Side-chain replacements in a minibinder against a PIG-L family deacetylase

Target, a PIG-L family deacetylase from Methanopyri (possibly one domain of it): MIVMTVFAHPDDMEVHCGGTVRKLSSAGHRVIEVIMSKGNNGGDEEVREREAIEGAKCLGVDRVEFLNHEDGRISVDPESIDAVRALISKFEPDVVFTHSPNDTHQDHRRTFRIVTSAVSKFPEVTVLMGEGPSTVGFQPVVYVDVTDVLEKKLEAVRVHRSQVERGAISEEMVMKTAEFRGMEIGVKYAEAFEAFRISGSLLLG

Starting minibinder, 83 residues: GRERRVQRGARRSIVVLDPDFIPLRLQLAGLSVTLTEEEIAELKSLPREELRRRALEIYREAFEANADEFPEALEEFRRLARQ

The predicted pose of the binder on its target:
């Protein structure tokens, strides 16, 4: 299968679905990471870009695409939607992972709206939403057991040293979130997802 | 099959996926259905389109067999299968 992740900033993919991405890549699936902005309000743009590339390599991601939005100014407009749509057309993903709309960060909410608008032309694409530190009222349906890959997820999070050192992300919170979701399905660690659309790529139609 | 784990669960929906996006467990409207190791091995031996169709057959059979007690679970399964 071909899997695409579309998140607002560097580190978002690792935090929201890094264990699932590692399992997918280890199973031989192709993963395309799309990052909406370079995260320049959270640190040096070039540092964040290198951290993103290193985090992607840690998880076995095939390709990283940057869409070059200014941090804090991701805009829901035809140009932004067409850029994501062009990537979906080019790579033909079976599944897209993105942000939940129930999020306190405006870039996360706007990314969700851009992605869901872009996939309107691709009804066969499954769209799942992960959780992170700013997600609120999360109501997951889909779970992936990440017990065997949690250490690799945490390694990929640690690669973002500029964000760990400033306290923007916490390995402890990432681990405890995975532990809580694991308890919900009777495993040690899980990643949980809301579903915008589940198509034949997951439940088969 | 009789080897499937079919049990009562919480009413909230849960889908547990493996790395090939095979639904290993579906919990819908109070009914939880978990595939056996044999069913998972069968599915992984199939070409992808046959795998998907066969997985739906297995789950449909389980939800239909329990529809008298869990009619809402079958209804929810059918809604998910149409998407």
């Amino acid at each position: 299968m071909i899997v695409m992740t579309v998140f607002a900033h560097p580190d978002d993919m690792e935090v929201h679905c890094g264990g699932t991405v590692r399992k997918l890549s280890s199973a031989g699936h192709r993963v395309i990471e799309v990052i909406m902005s370079k995260g320049n309000n959270g640190g040096d743009e070039e540092v964040r870009e290198r951290e993103a590339i290193e985090g992607a390599k840690c998880l076995g991601v095939d390709r990283v695409e940057f869409l070059n939005h200014e941090d804090g100014r991701i805009s829901v407009d035809p140009e932004s939607i067409d850029a994501v749509r062009a990537l979906i057309s080019k790579f033909e993903p079976d599944v897209v992972f993105t942000h939940s709309p129930n999020d306190t960060h405006q870039d996360h909410r706007r990314t969700f709206r851009i992605v869901t608008s872009a996939v309107s032309k691709f009804p066969e694409v499954t769209v799942l939403m992960g959780e992170g530190p700013s997600t609120v009222g999360f109501q997951p349906v889909v779970y992936v057991d990440v017990t065997d890959v949690l250490e690799k997820k945490l390694e990929a999070v640690r690669v973002h040293r500029s964000q760990v050192e400033r306290g923007a992300i916490s390995e402890e919170m990432v681990m405890k979130t995975a532990e809580f979701r694991g308890m919900e399905i009777g495993v040690k660690y899980a990643e949980a997802f809301e579903a915008f659309r589940i198509s034949g790529s997951l439940l088969l139609g | 099959g009789r080897e499937r784990r079919v049990q009562r669960g919480a009413r909230r929906s849960i889908v547990v996926l493996d790395p090939d996006f095979i639904p290993l467990r579906l919990q819908l409207a109070g009914l939880s259905v978990t595939l056996t190791e044999e069913e998972i091995a069968e599915l992984k031996s199939l070409p992808r389109e046959e795998l998907r169709r066969r997985a739906l057959e297995i789950y449909r059979e389980a939800f239909e067999a329990n529809a008298d007690e869990f009619p809402e679970a079958l209804e929810e399964f059918r809604r998910l299968a149409r998407q």

The binder's second strand pairs with the target strand around Val141 to Tyr143. The binder loop that follows lies against target Lys23, His29 and a hydrophobic patch formed by Met1, Leu24, Val95 and Leu202. The binder's third strand reaches target Ile185, while its second and third helices meet the target's leucine-rich C-terminal end.

Every structure and outcome here reflects a computer prediction of the interface, with nothing measured in a lab. Each round is compared with the parent sequence, meaning the best design up to that point.

1. R48E reverses the charge of a residue in the binder's second helix that only grazes target Met1. The modelled interaction gets much weaker, with no reliable placement of the binder. So slight a contact does not explain a loss this large.

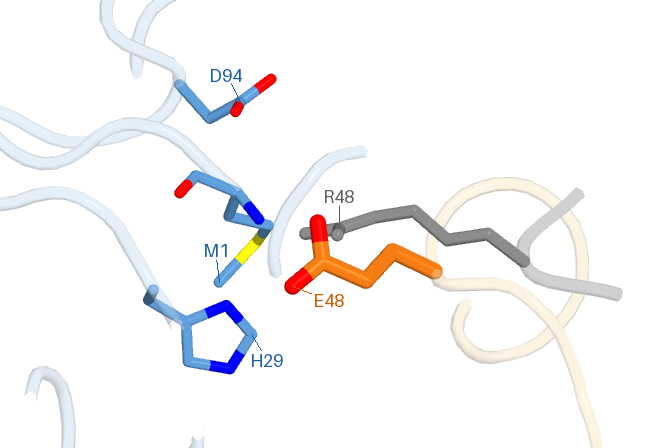
R48E overlaid on the parent's pose, with the old side chain gray, the new one orange, and target Met1, His29 and Asp94 blue. Here and below, any dashes link polar atoms that lie close in one sampled model; the discussion ignores those that don't recur across predictions.

2. D20E lengthens binder Asp20, a loop residue hydrogen-bonded to target His29. The prediction is essentially unchanged, and the parent sequence stays. Glu20 only brushes target Ala27 and His29, and binder Pro19 loses its backbone hydrogen bond to His29. These bonds seem dispensable, at least while position 20 remains acidic.

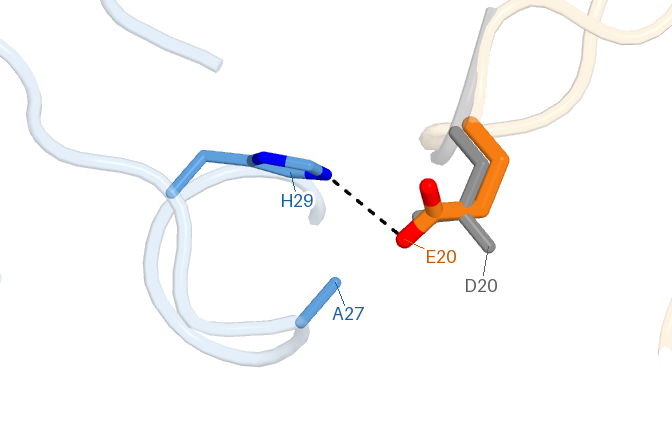
D20E beside target Ala27 and His29.

3. R25A+A81V changes binder Arg25, which hydrogen-bonds from the third strand to the backbone of target Ile185, and binder Ala81, which skims target Leu204 from the third helix. The pair is predicted to destabilize the complex severely, leaving no dependable binding mode. The lost arginine bond is a plausible cause, but this round cannot separate the two replacements.

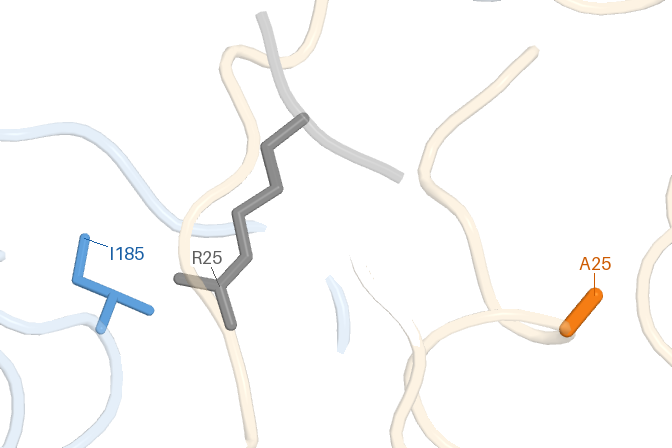
R25A overlaid on the parent's pose, with target Ile185.

4. R52E puts an acid in the binder's second helix, where Arg52 rests against target Ser201 and Leu204. This is expected to hurt badly, and the binder's position becomes uncertain. Glutamate is shorter, and its charge probably suits the electronegative C-terminal end of the target helix poorly.

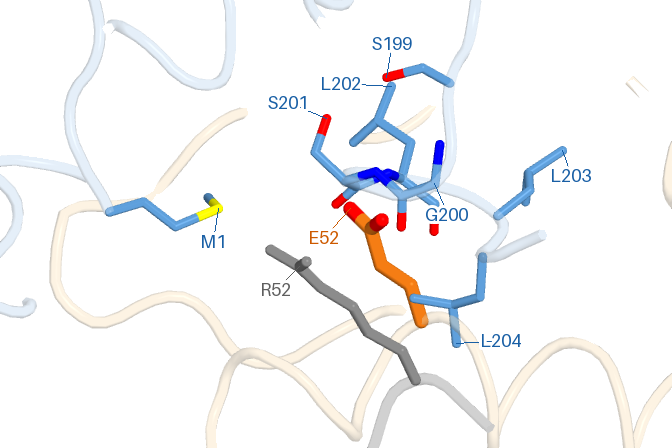
R52E overlaid on the parent's pose, with target Met1 and Ser199 to Leu204.

5. L17N alters the binder's pairing strand, where Leu17 leans on target Val142 and shares a backbone hydrogen bond with Tyr143. A far weaker modelled interaction results, without a convincing docked arrangement. Asparagine is similar in size, so the likely trouble is a polar amide against a nonpolar surface, perhaps compounded by its low strand propensity.

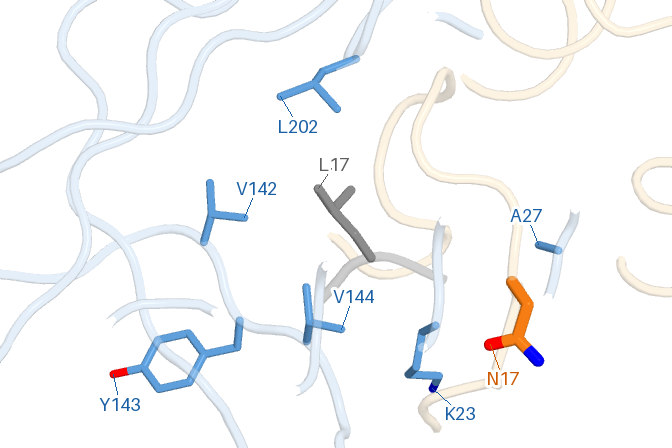
L17N overlaid on the parent's pose, near target Val142, Tyr143 and Val144.

6. L56R replaces a leucine in the binder's second helix that sits against target Leu204. The modelled interaction gets stronger, and this becomes the parent sequence. Arg56 keeps that contact and hydrogen-bonds to the backbone of target Leu204 and Gly205, although binder Leu80 leaves target Leu203. Arginine probably works because its aliphatic stem stands in for leucine while its tip reaches backbone oxygens.

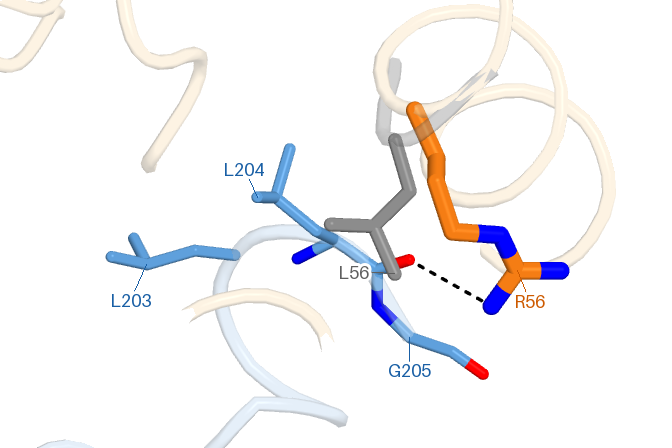
L56R with target Leu203, Leu204 and Gly205.

7. V15I adds one carbon to binder Val15, which touches target Val142 and forms backbone hydrogen bonds with Val141 and Tyr143. The replacement is predicted to stabilize the complex and is carried forward. Ile15 retains those contacts and also packs against target Val141. It likely covers more nonpolar surface while preserving the beta-branched shape that strands favor.

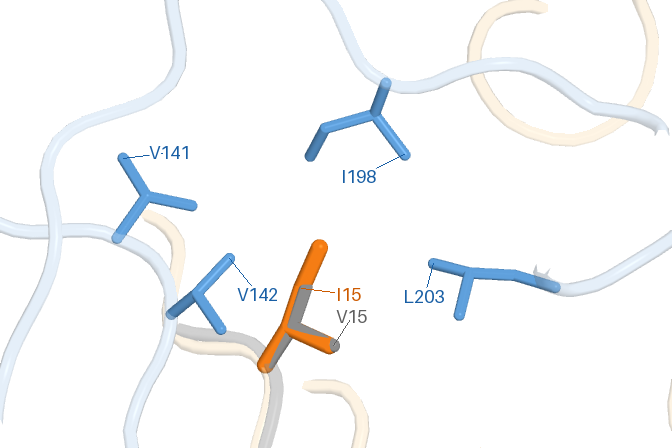
V15I among target Val141, Val142, Ile198 and Leu203.

8. P23V swaps out a binder loop proline in marginal contact with target Leu203 and Leu204. The expected harm is large, and no trustworthy pose emerges. The contacts say little about why, though proline's ring may hold the loop in a shape that fits.

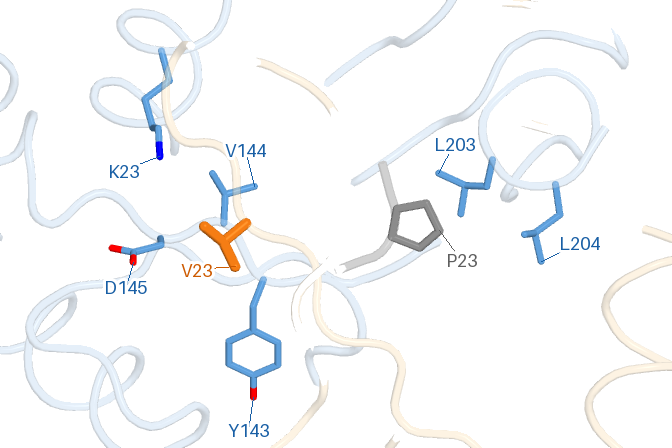
P23V overlaid on the parent's pose, with target residues including Leu203 and Leu204.

9. F21P removes the binder loop's aromatic ring, which nestles among target Met1, Leu24, Val95, Leu202 and Leu203. It is predicted to destabilize the complex greatly, and the binder cannot be placed with confidence. Proline presumably leaves the patch uncovered and may also distort the loop.

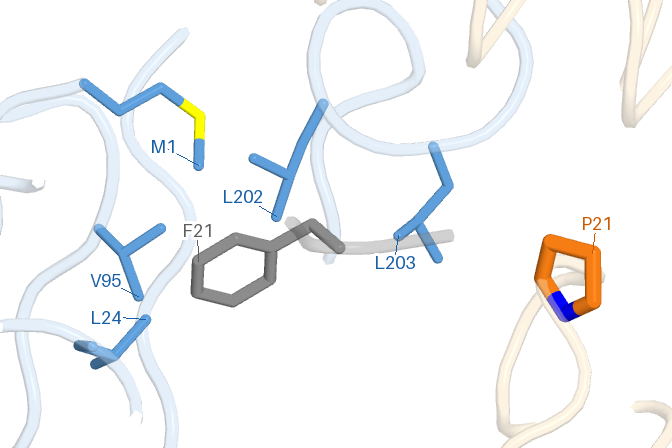
F21P overlaid on the parent's pose, with target Met1, Leu24, Val95, Leu202 and Leu203.

10. F21V puts a small hydrophobic residue in place of that same ring on the same patch. The modelled interaction is again much weaker, with no settled pose. Since valine lacks proline's backbone restriction, the simplest reading of both rounds is that this patch needs phenylalanine's bulk or flat shape.

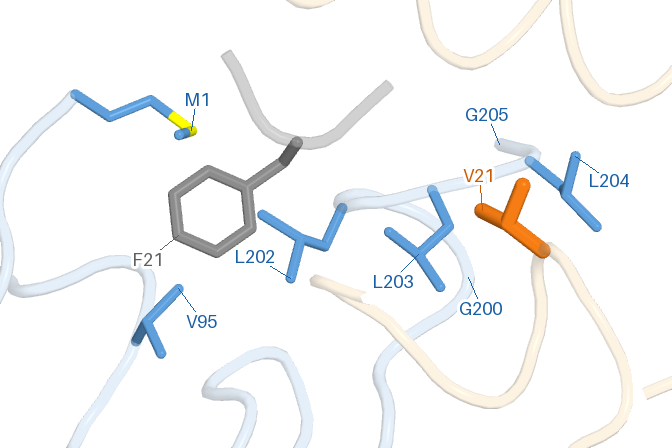
F21V overlaid on the parent's pose, near target Met1, Val95, Leu202 and Leu203.

11. L17I+P19E changes two binder neighbors. Strand residue Leu17 contacts target Val142 and Leu203 and pairs with Tyr143, while loop residue Pro19 touches target Lys23 and hydrogen-bonds through its backbone to His29. Together they are expected to help, and both enter the parent sequence. The backbone bonds survive, Ile17 trades target Leu203 for Val144, and Glu19 adds contact with target Ala27 and a salt bridge to Lys23. Elsewhere, binder Arg25 gains packing against Ile185, Arg56 regains a hydrogen bond to the Leu204 backbone, and Arg48 loses contact with Met1. Better strand packing, the charge pair or both could be responsible.

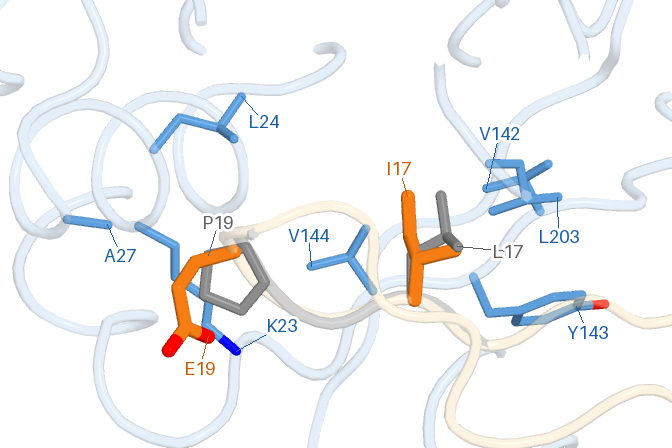
L17I+P19E near target Lys23, Ala27, Val142, Tyr143 and Val144.

12. S13R enlarges a binder loop serine that just reaches target Pro140 and Val141. Predicted stability is about level, so the replacement is not kept. Arg13 lies against target Val141, but binder Arg25 loses its packing with Ile185, and the two effects may cancel.

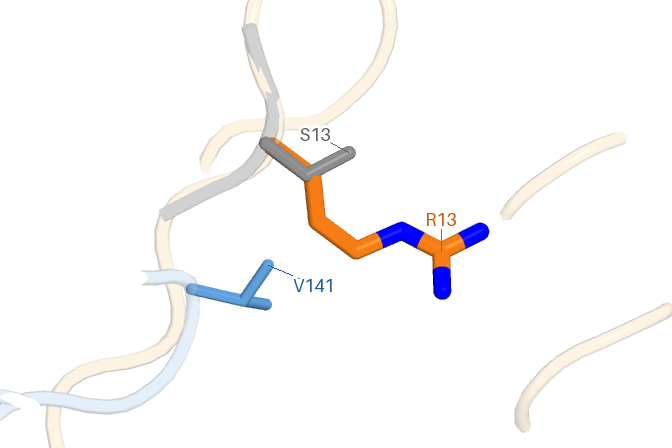
S13R next to target Val141.

13. R25P places proline in the binder's third strand, where Arg25 now rests on target Ile185. The modelled interaction weakens sharply. Pro25 makes no consistent target contact, and although binder Arg48 picks up target Met1, three binder-to-target links disappear: Glu19 to Lys23, Asp20 to His29 and Arg56 to Leu204. Beyond removing arginine's reach, proline may disturb the strand enough to affect distant contacts.

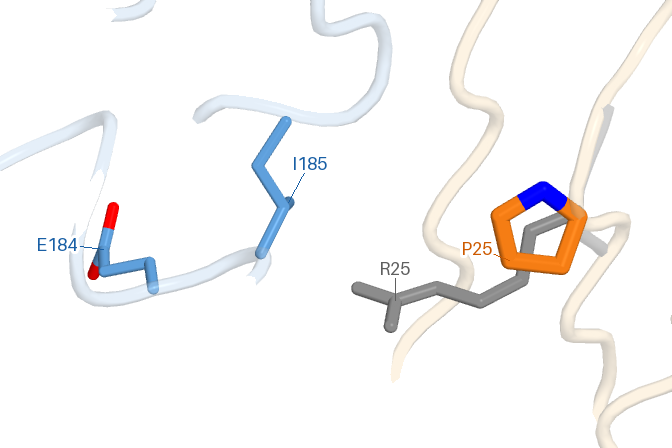
R25P near target Glu184 and Ile185.

14. A81V, alone this time, enlarges a binder helix residue at the fringe of target Leu204 and Gly205. The prediction hardly moves, and the parent sequence keeps alanine. Valine makes only glancing contact with target Gly200 and Leu204, and binder Arg25 loses its packing against Ile185. This points to R25A as the damaging half of round 3, though the parent has changed since then.

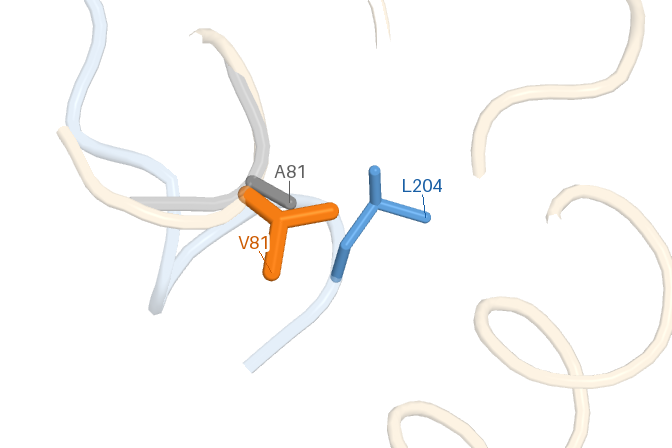
A81V beside target Leu204.

15. R25E reverses the charge of the binder arginine lying against target Ile185. Strong destabilization of the complex is predicted. Glu25 finds no lasting partner and the binder shifts, its Arg52 losing target Ser201 and its Gln83 losing a backbone bond to target Gly200. Repulsion from target Glu184 may contribute, but loss of the long, positive side chain is what all the position 25 variants share.

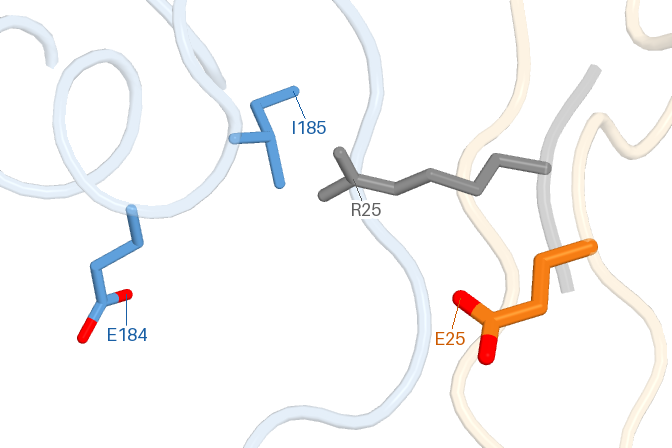
R25E near target Glu184 and Ile185.

16. D20L makes a binder loop position nonpolar where Asp20 hydrogen-bonds to target His29. It is expected to hurt considerably, and no credible binding mode remains. Glutamate was tolerated without that bond, so the likelier cause is the loss of polarity or negative charge.

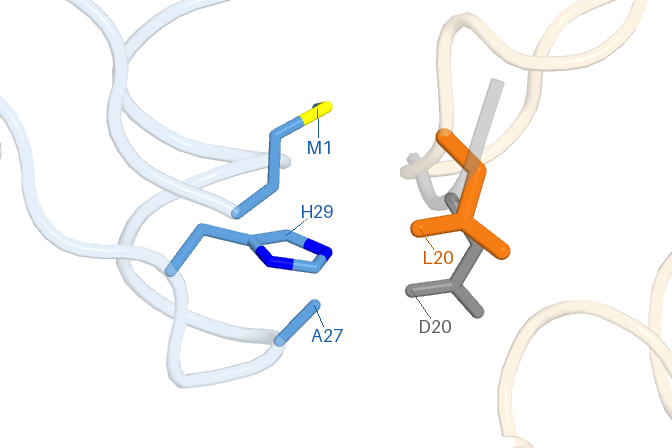
D20L overlaid on the parent's pose, with target Met1, Ala27 and His29.

The best design overall comes from round 11 and carries V15I+L17I+P19E+L56R. Its interface is confidently predicted, and its modelled interaction is much stronger than that of the starting design.

Final sequence: GRERRVQRGARRSIIVIDEDFIPLRLQLAGLSVTLTEEEIAELKSLPREELRRRAREIYREAFEANADEFPEALEEFRRLARQ

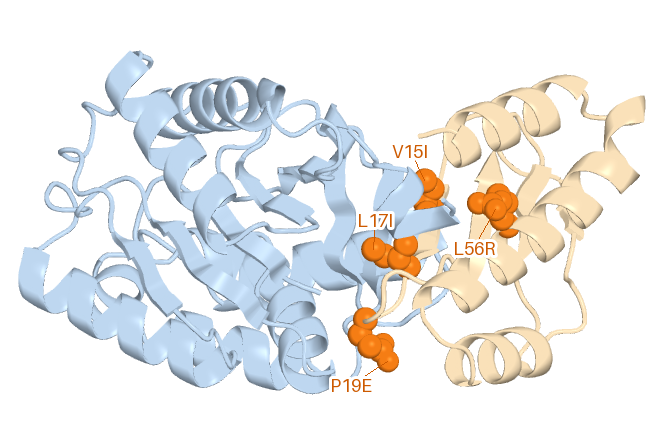
The final complex, with the target pale blue, the binder pale orange, and the V15I, L17I, P19E and L56R side chains as orange spheres.

For this target, the predictions favor a hydrophobic binder strand paired with target Val141 to Tyr143, with isoleucine at position 15 and isoleucine or leucine at 17. In the following loop, they favor a large aromatic at 21 for the patch around target Val95, proline at 23 and an acid at 20. Glutamate at 19 complements target Lys23, although it appears only together with Ile17.

They also favor binder arginines at 25, against target Ile185, and at 48, 52 and 56, which in the final model hydrogen-bond to the backbone of target Leu202, Ser201 and Leu204, respectively. The choices predicted to hurt are acids at binder positions 25, 48 or 52, proline at 25, a polar residue such as asparagine at 17, leucine at 20, valine at 23, and a small side chain at 21.